The nanobody covered a patch of helix, strand and connecting loop on the acid stress-induced BolA-like protein IbaG/YrbA from Gammaproteobacteria. Structures and outcomes alike were computed, with effects on binding predicted by evaluating modelled interfaces rather than measured. Residues are numbered sequentially along each chain, not by an antibody scheme.

Target sequence: MSADEVKALLEQALPDTTFEVEGGGAKFSVRAIGDIFAGKRPVQRQQTIYGVLNDKIASGEIHAVTMALFTPDEWSAQEN

Starting nanobody: QVQLVESGGGSVQAGGSLRLSCVASGDIDYIPIFGWFRQAPGKEREGVAALDLVADKTYYADSVKGRFTVSLDNAKNTVYLQMNSLKPEDTALYYCAATTEVTLRALDVEDYKYWGQGTQVTVSA

The predicted pose of the binder on its target:
């Protein structure tokens, strides 16, 4: 899969969340910013993304995903 | 930063049991997968067992399947490896490891970022 295809899957499933996807071949890095993560522990946030990509990970189209998952407030705090 | 500290290694006769422990500390909230690896003298480090917290799955090498069990105690942040029916071929230095990647290759050494110091397991005939 391509990074654009992974991004499209995520955007279709979670339209209120902002995604940036890098990588290619079979390894990807996902940054997501969304209110959907509010009140969730880090593993629960990863489970949300895994739930969207599950079939592609199970099929081997995606071998590995690294995740950086923020609420909008958390993301804004990093930028100054 | 993640710290992993193994314990529970020792010497046992073939057919015996040992339980290894791995205490995890530091920035562990985002760790999706913990793994156990081993390295026998003169051999490459190989995957033994892994626990995927995101996919809720366990993985085992064929050589240990049915004999070893990986588990987690969330309250103690401790990963266990229960080793039953031990064989001399299980003699190795056993490592606890953690990765930040969600992956199907949970037994691949190259996917793991954090490692413990290892605990020796010796199984005599």
């Amino acid at each position: 899969m391509s990074a654009d295809e992974v991004k499209a899957l995520l955007e279709q499933a979670l339209p209120d969340t902002t995604f940036e996807v890098e990588g290619g071949g079979a390894k990807f890095s996902v940054r997501a910013i969304g209110d959907i993560f509010a009140g969730k522990r880090p593993v629960q946030r990863q489970q949300t993304i895994y739930g969207v990509l599950n079939d592609k990970i199970a099929s081997g189209e995606i071998h590995a995903v690294t995740m950086a998952l923020f609420t909008p407030d958390e993301w804004s705090a990093q930028e100054n | 930063q993640v710290q992993l500290v193994e314990s529970g290694g020792g010497s046992v006769q073939a057919g015996g049991s040992l339980r290894l422990s791995c205490v995890a500390s530091g920035d562990i909230d985002y760790i999706p997968i913990f793994g156990w690896f081993r390295q026998a003298p003169g051999k490459e480090r190989e995957g033994v067992a892994a626990l995927d917290l995101v996919a809720d799955k366990t993985y085992y090498a064929d050589s240990v399947k049915g004999r070893f069990t990986v588990s987690l105690d969330n309250a103690k942040n401790t990963v266990y490896l229960q080793m039953n029916s031990l064989k001399p071929e299980d003699t190795a230095l056993y490592y606890c490891a953690a990765t930040t990647e969600v992956t199907l290759r949970a037994l691949d050494v190259e996917d793991y970022k954090y490692w413990g110091q290892g605990t020796q397991v010796t199984v005599s005939a």

In the starting model, the binder's CDR1 lay against target P42 and Q46, and CDR2 against the helical residues Q46, Q47 and Y50. CDR3 ran along the target strand at A64 to M67 and reached I57, A58 and K27. Each round changed the parent sequence, meaning the best design up to that point.

## Round 1

Y30R/I31S/V54W was predicted to weaken binding. In the parent, binder Y30 rested against target P42 and Q46 and hydrogen-bonded to the L69 backbone, I31 grazed V43, and V54 sat against Q46, Q47 and Y50. The variant could not be placed reliably. Losing the ring at 30 or crowding the helix at 54 could each have been responsible.

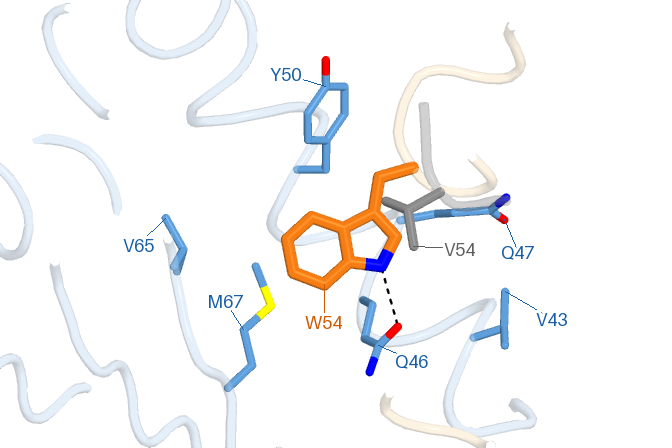
V54W near target Q46, Q47 and Y50, with the old side chain in gray, the new one in orange and target residues in blue. In every panel, a dashed line is a polar contact in that particular model; the discussion ignores those that don't recur across predictions.

## Round 2

The calculation disfavored Y30S/I31F/V102H, which gave no dependable model of the complex. Binder V102 had lain against target Y50 and M67 while pairing its backbone with V65. A larger, polar histidine may fit that hydrophobic site poorly, although the CDR1 changes confounded the comparison.

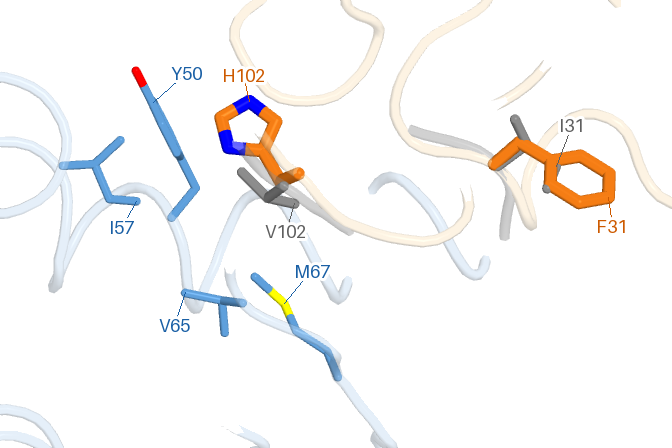
V102H and I31F, shown with target Y50, I57, V65 and M67.

## Round 3

Y30F/E101D/L104V left predicted binding about the same, and the parent was kept. Binder F30 retained the contact with target P42 and its backbone hydrogen bond to Q46, but lacked the hydroxyl that had bonded to L69. D101 stayed against A64 and added a hydrogen bond to T66. V104 kept I57, lost A58 and paired its backbone with H63. These gains and losses may have cancelled.

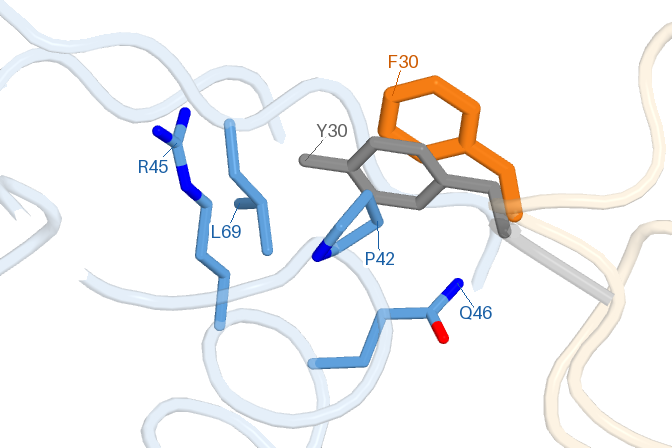
Y30F beside target P42, R45, Q46 and L69.

## Round 4

D29W alone was predicted to bind worse. Binder D29 had rested against target P42, whereas the tryptophan variant had no well-defined placement. The position may have too little room for a large ring.

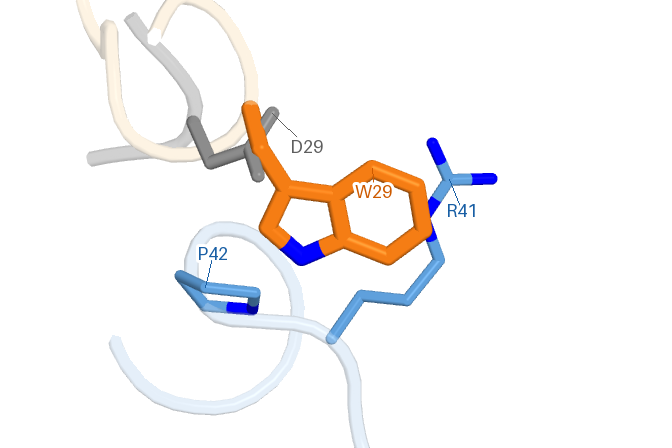
D29W beside target R41 and P42.

## Round 5

D29I/P32L/A55L was disfavored by the calculation. In the parent, binder D29 met target P42, P32 brushed Q46 and A55 lay against Y50. With larger hydrophobic groups introduced, the binding mode became uncertain, and no one change could be blamed.

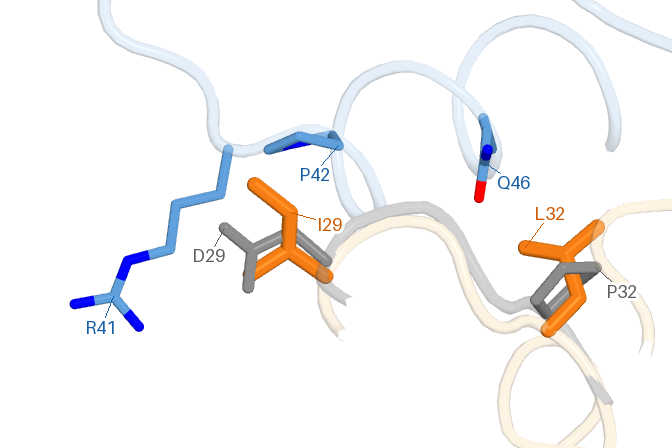
D29I and P32L near target R41, P42 and Q46.

## Round 6

Weaker binding was predicted for D29A/P32A/A55R, which altered the same positions and also lacked a reliable model. This round and the previous one both removed the binder's proline and enlarged the residue facing target Y50, making those features plausible causes.

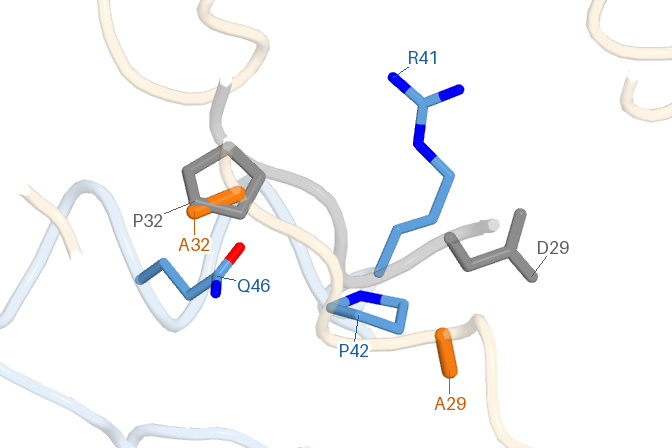
D29A and P32A near target R41, P42 and Q46.

## Round 7

L53I/V54I/L104Y was predicted to bind worse. Binder L53 had lightly touched target V43 and Q47, V54 had sat on the helix, and L104 had covered I57 and A58. The variant's placement was uncertain, so the effects of reshaping CDR2 and adding a ring at 104 could not be separated.

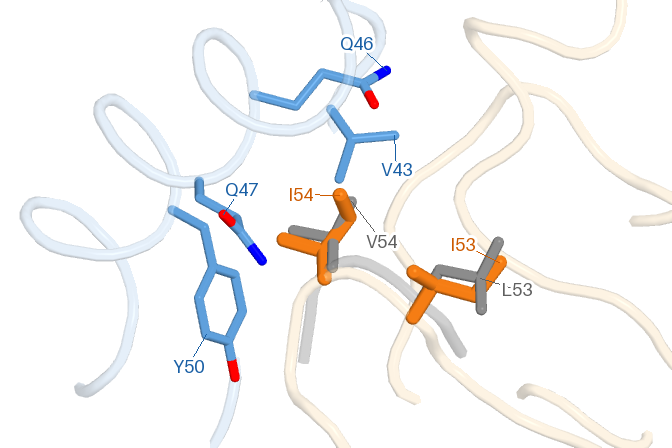
V54I and L53I against target V43, Q46, Q47 and Y50.

## Round 8

The calculation disfavored T103F. Binder T103 had hydrogen-bonded to the backbone of target H63 while resting on A64. Phenylalanine has no hydroxyl and is much larger, and either difference may explain why no trustworthy complex emerged.

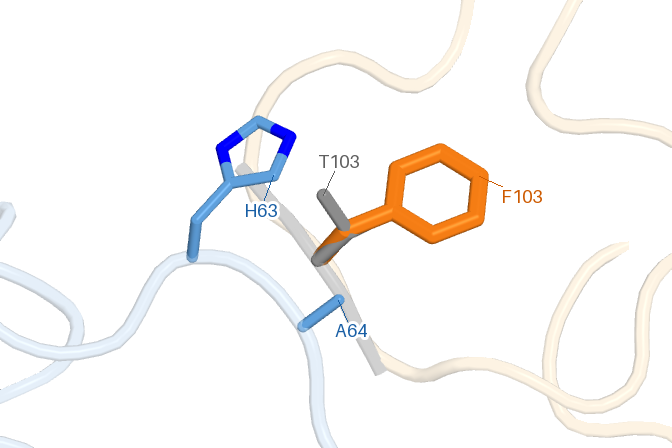
T103F beside target H63 and A64.

## Round 9

E101P/T103Q/L104I was predicted to weaken binding and gave no settled binding mode. The original binder residues had contacted target A64, the H63 backbone, I57 and A58. Proline might distort this stretch of CDR3, and glutamine may be too long to replace threonine, but neither was tested alone.

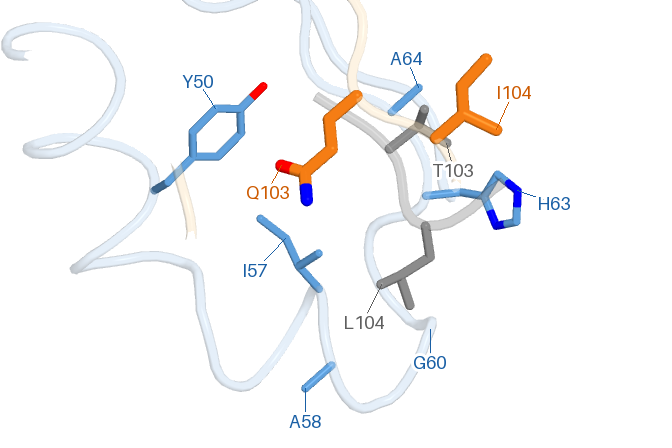
L104I and T103Q near target I57, A58, H63 and A64.

## Round 10

P32L by itself was predicted to bind worse, again without a reliable placement. Binder P32 had only brushed target Q46, so lost contact was an unlikely explanation. Proline restricts the backbone and may have held CDR1 in shape, which would also fit rounds 5 and 6.

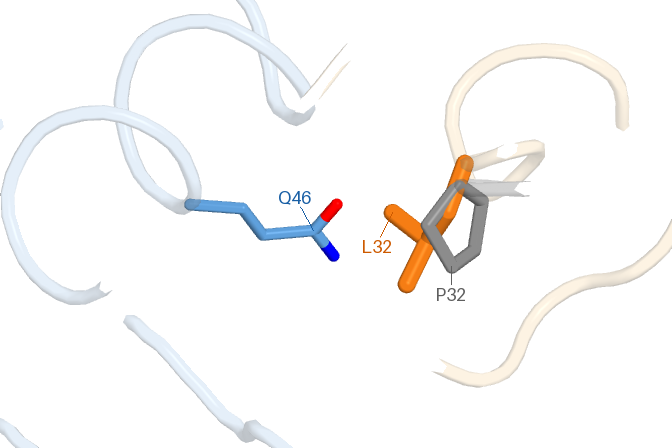
P32L near target Q46.

## Round 11

Y30W was predicted to strengthen binding and entered the parent sequence. Binder W30 kept the contacts with target P42 and Q46, including the backbone hydrogen bond to Q46. It gave up tyrosine's hydrogen bond to the L69 backbone and instead lay against that residue. Together with round 3, this suggested that a broad aromatic surface mattered more here than the hydroxyl.

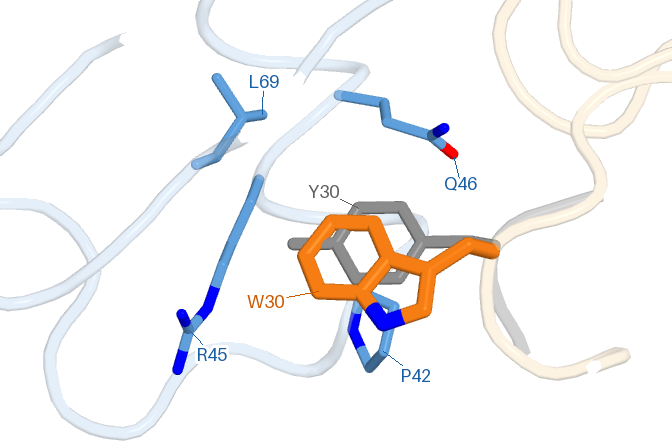
Y30W among target P42, R45, Q46 and L69.

## Round 12

L53A was disfavored by the calculation. In the updated parent, the backbone of binder L53 hydrogen-bonded to target Q47, whereas A53 made only glancing contact with V43 and Q47. Because alanine has the same backbone groups, the leucine side chain may have helped position the loop for that bond.

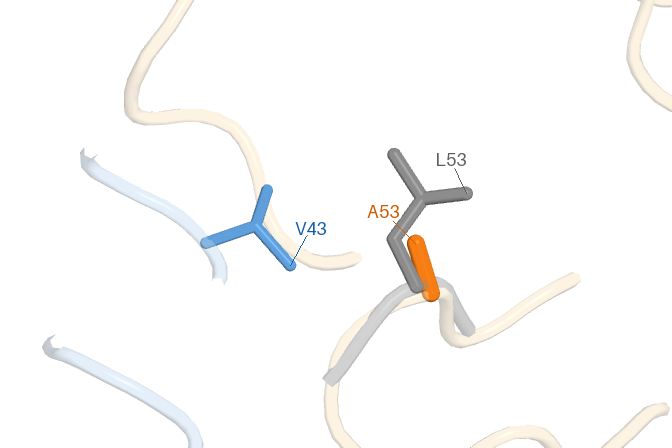
L53A near target V43.

## Round 13

Predicted binding worsened with V54P/D111F. Binder P54 kept target Q46 and Q47 but lost Y50. Its backbone bonded to Q47, while L53 lost its own bond there and settled against V43. F111 lay against K27 and A64 but could not form aspartate's salt bridge with K27. Losing either the Y50 contact or the charge pair could have outweighed the gains.

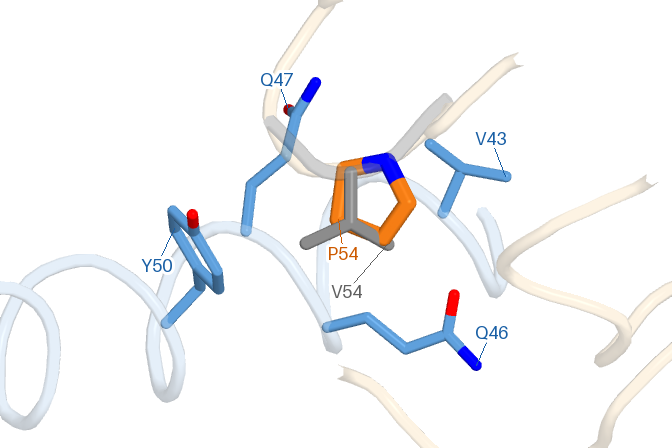
V54P against target V43, Q46, Q47 and Y50.

## Round 14

R105K made essentially no difference to predicted binding and was not carried forward. Binder R105 had lain against target H63 and hydrogen-bonded to it, whereas lysine made only slight contact. The arginine's interaction therefore appeared to contribute little.

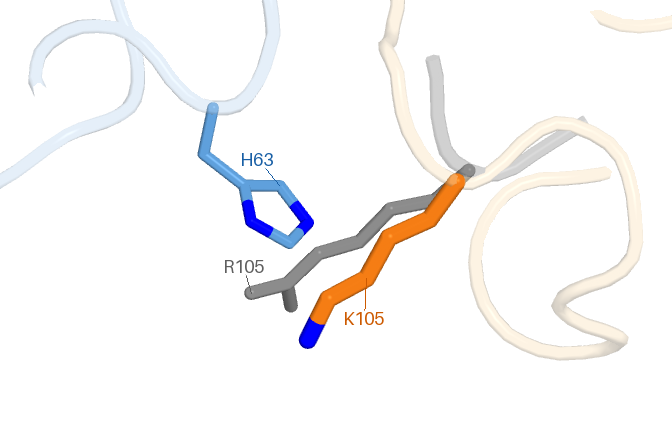
R105K beside target H63.

## Round 15

The calculation favored D111E, and it was retained. Both binder residues formed a salt bridge with target K27, so the contacts did not explain the gain. Glutamate's extra methylene may have allowed better geometry for the same charge pair.

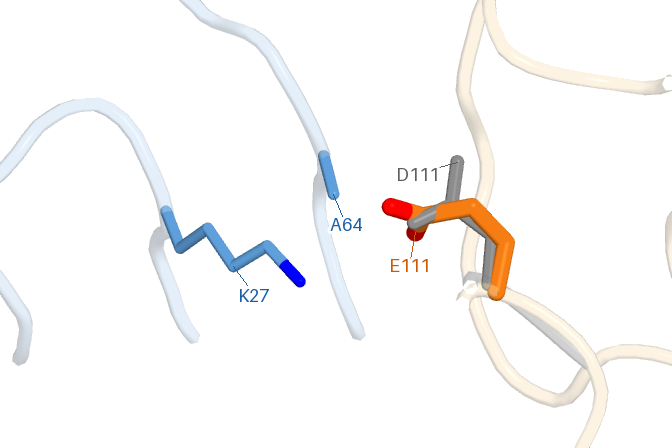
D111E near target K27 and A64.

## Round 16

A55Y was predicted to bind far worse. Binder A55 had sat against target Y50, and the tyrosine variant could not be positioned with any certainty. Leucine and arginine here had also appeared in disfavored combinations, consistent with a space that admits only a small side chain.

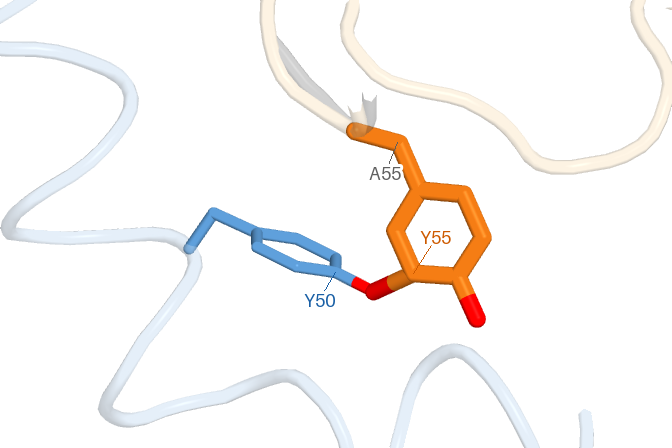
A55Y facing target Y50.

## Round 17

D56N/R105Y was predicted to bind better and became the parent sequence. Binder position 56 had no persistent target contact before or after. Y105 still lay against target H63, without arginine's hydrogen bond. An uncharged ring may suit this site, since R105 had been near the like-charged target K27 in the starting model and lysine had brought no gain. However, D56N also removed a charge, and neither change was isolated.

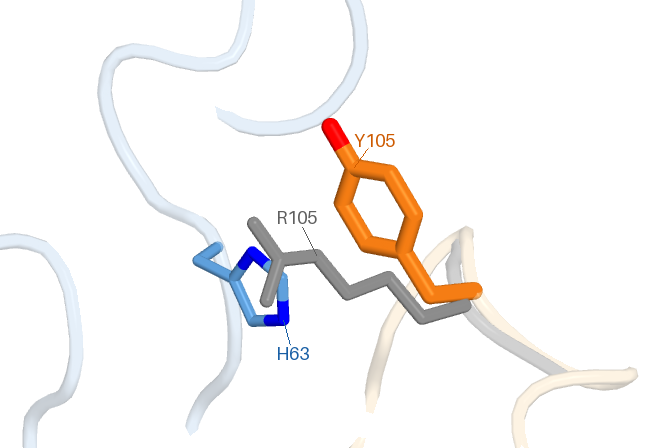
R105Y beside target H63.

## Round 18

D29A/D52H/A106V was favored by the calculation, and all three changes were kept. Binder A29 only skimmed target P42 and V43, where aspartate had rested on P42. Positions 52 and 106 had no lasting target contact in either design, but binder E111 gained contact with H63. The contacts gave no clear cause, although removing acidic groups or adjusting loop shape may have helped. The result showed that D29A, part of the disfavored round 6, could be accommodated in this setting.

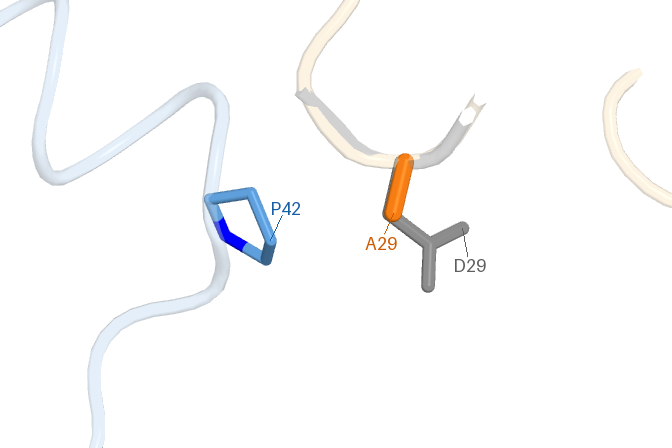
D29A beside target P42.

## Final design

The round 18 design was the best overall, carrying D29A/Y30W/D52H/D56N/R105Y/A106V/D111E. It was predicted to bind far better than the starting nanobody, and its interface was modelled with confidence.

Final nanobody: QVQLVESGGGSVQAGGSLRLSCVASGDIAWIPIFGWFRQAPGKEREGVAALHLVANKTYYADSVKGRFTVSLDNAKNTVYLQMNSLKPEDTALYYCAATTEVTLYVLDVEEYKYWGQGTQVTVSA

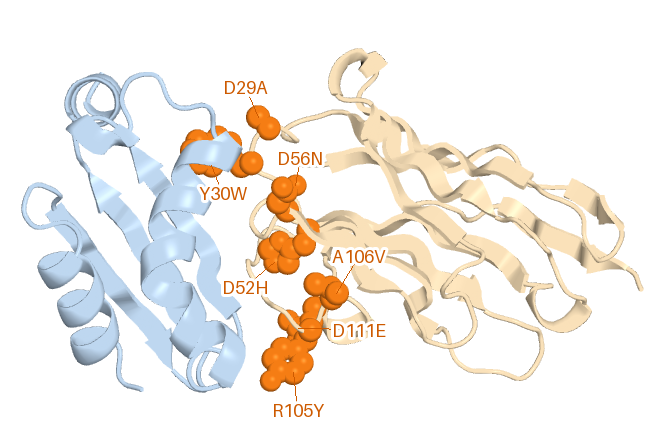
The whole final complex, with the target in pale blue, the binder in pale orange and side chains that differ from the start as orange spheres.

## What the target wants

Along the target's helical face, the predictions favored a large aromatic at binder position 30, with tryptophan spanning P42, Q46 and L69. They also favored keeping L53 by V43 and Q47, compact V54 against Q46, Q47 and Y50, and small A55 against Y50. Binder P32 appeared to matter for loop shape.

Along the strand, the favored design kept hydrophobic V102 against target Y50 and M67 with its backbone paired to V65, T103 bonded to the H63 backbone, and L104 over I57 and A58. Support for V102 and L104 came only from their contacts and from combined changes. Glutamate was preferred at binder 111, and in the final model both it and E101 formed salt bridges with target K27. Tyrosine at 105, against H63, was favored in combination with D56N.

The predictions argued against bulky rings at binder positions 29, 55 and 103, most strongly at 55, and against replacing P32 or trimming L53. Less directly, they discouraged losing the aromatic at 30 or the negative charge at 111.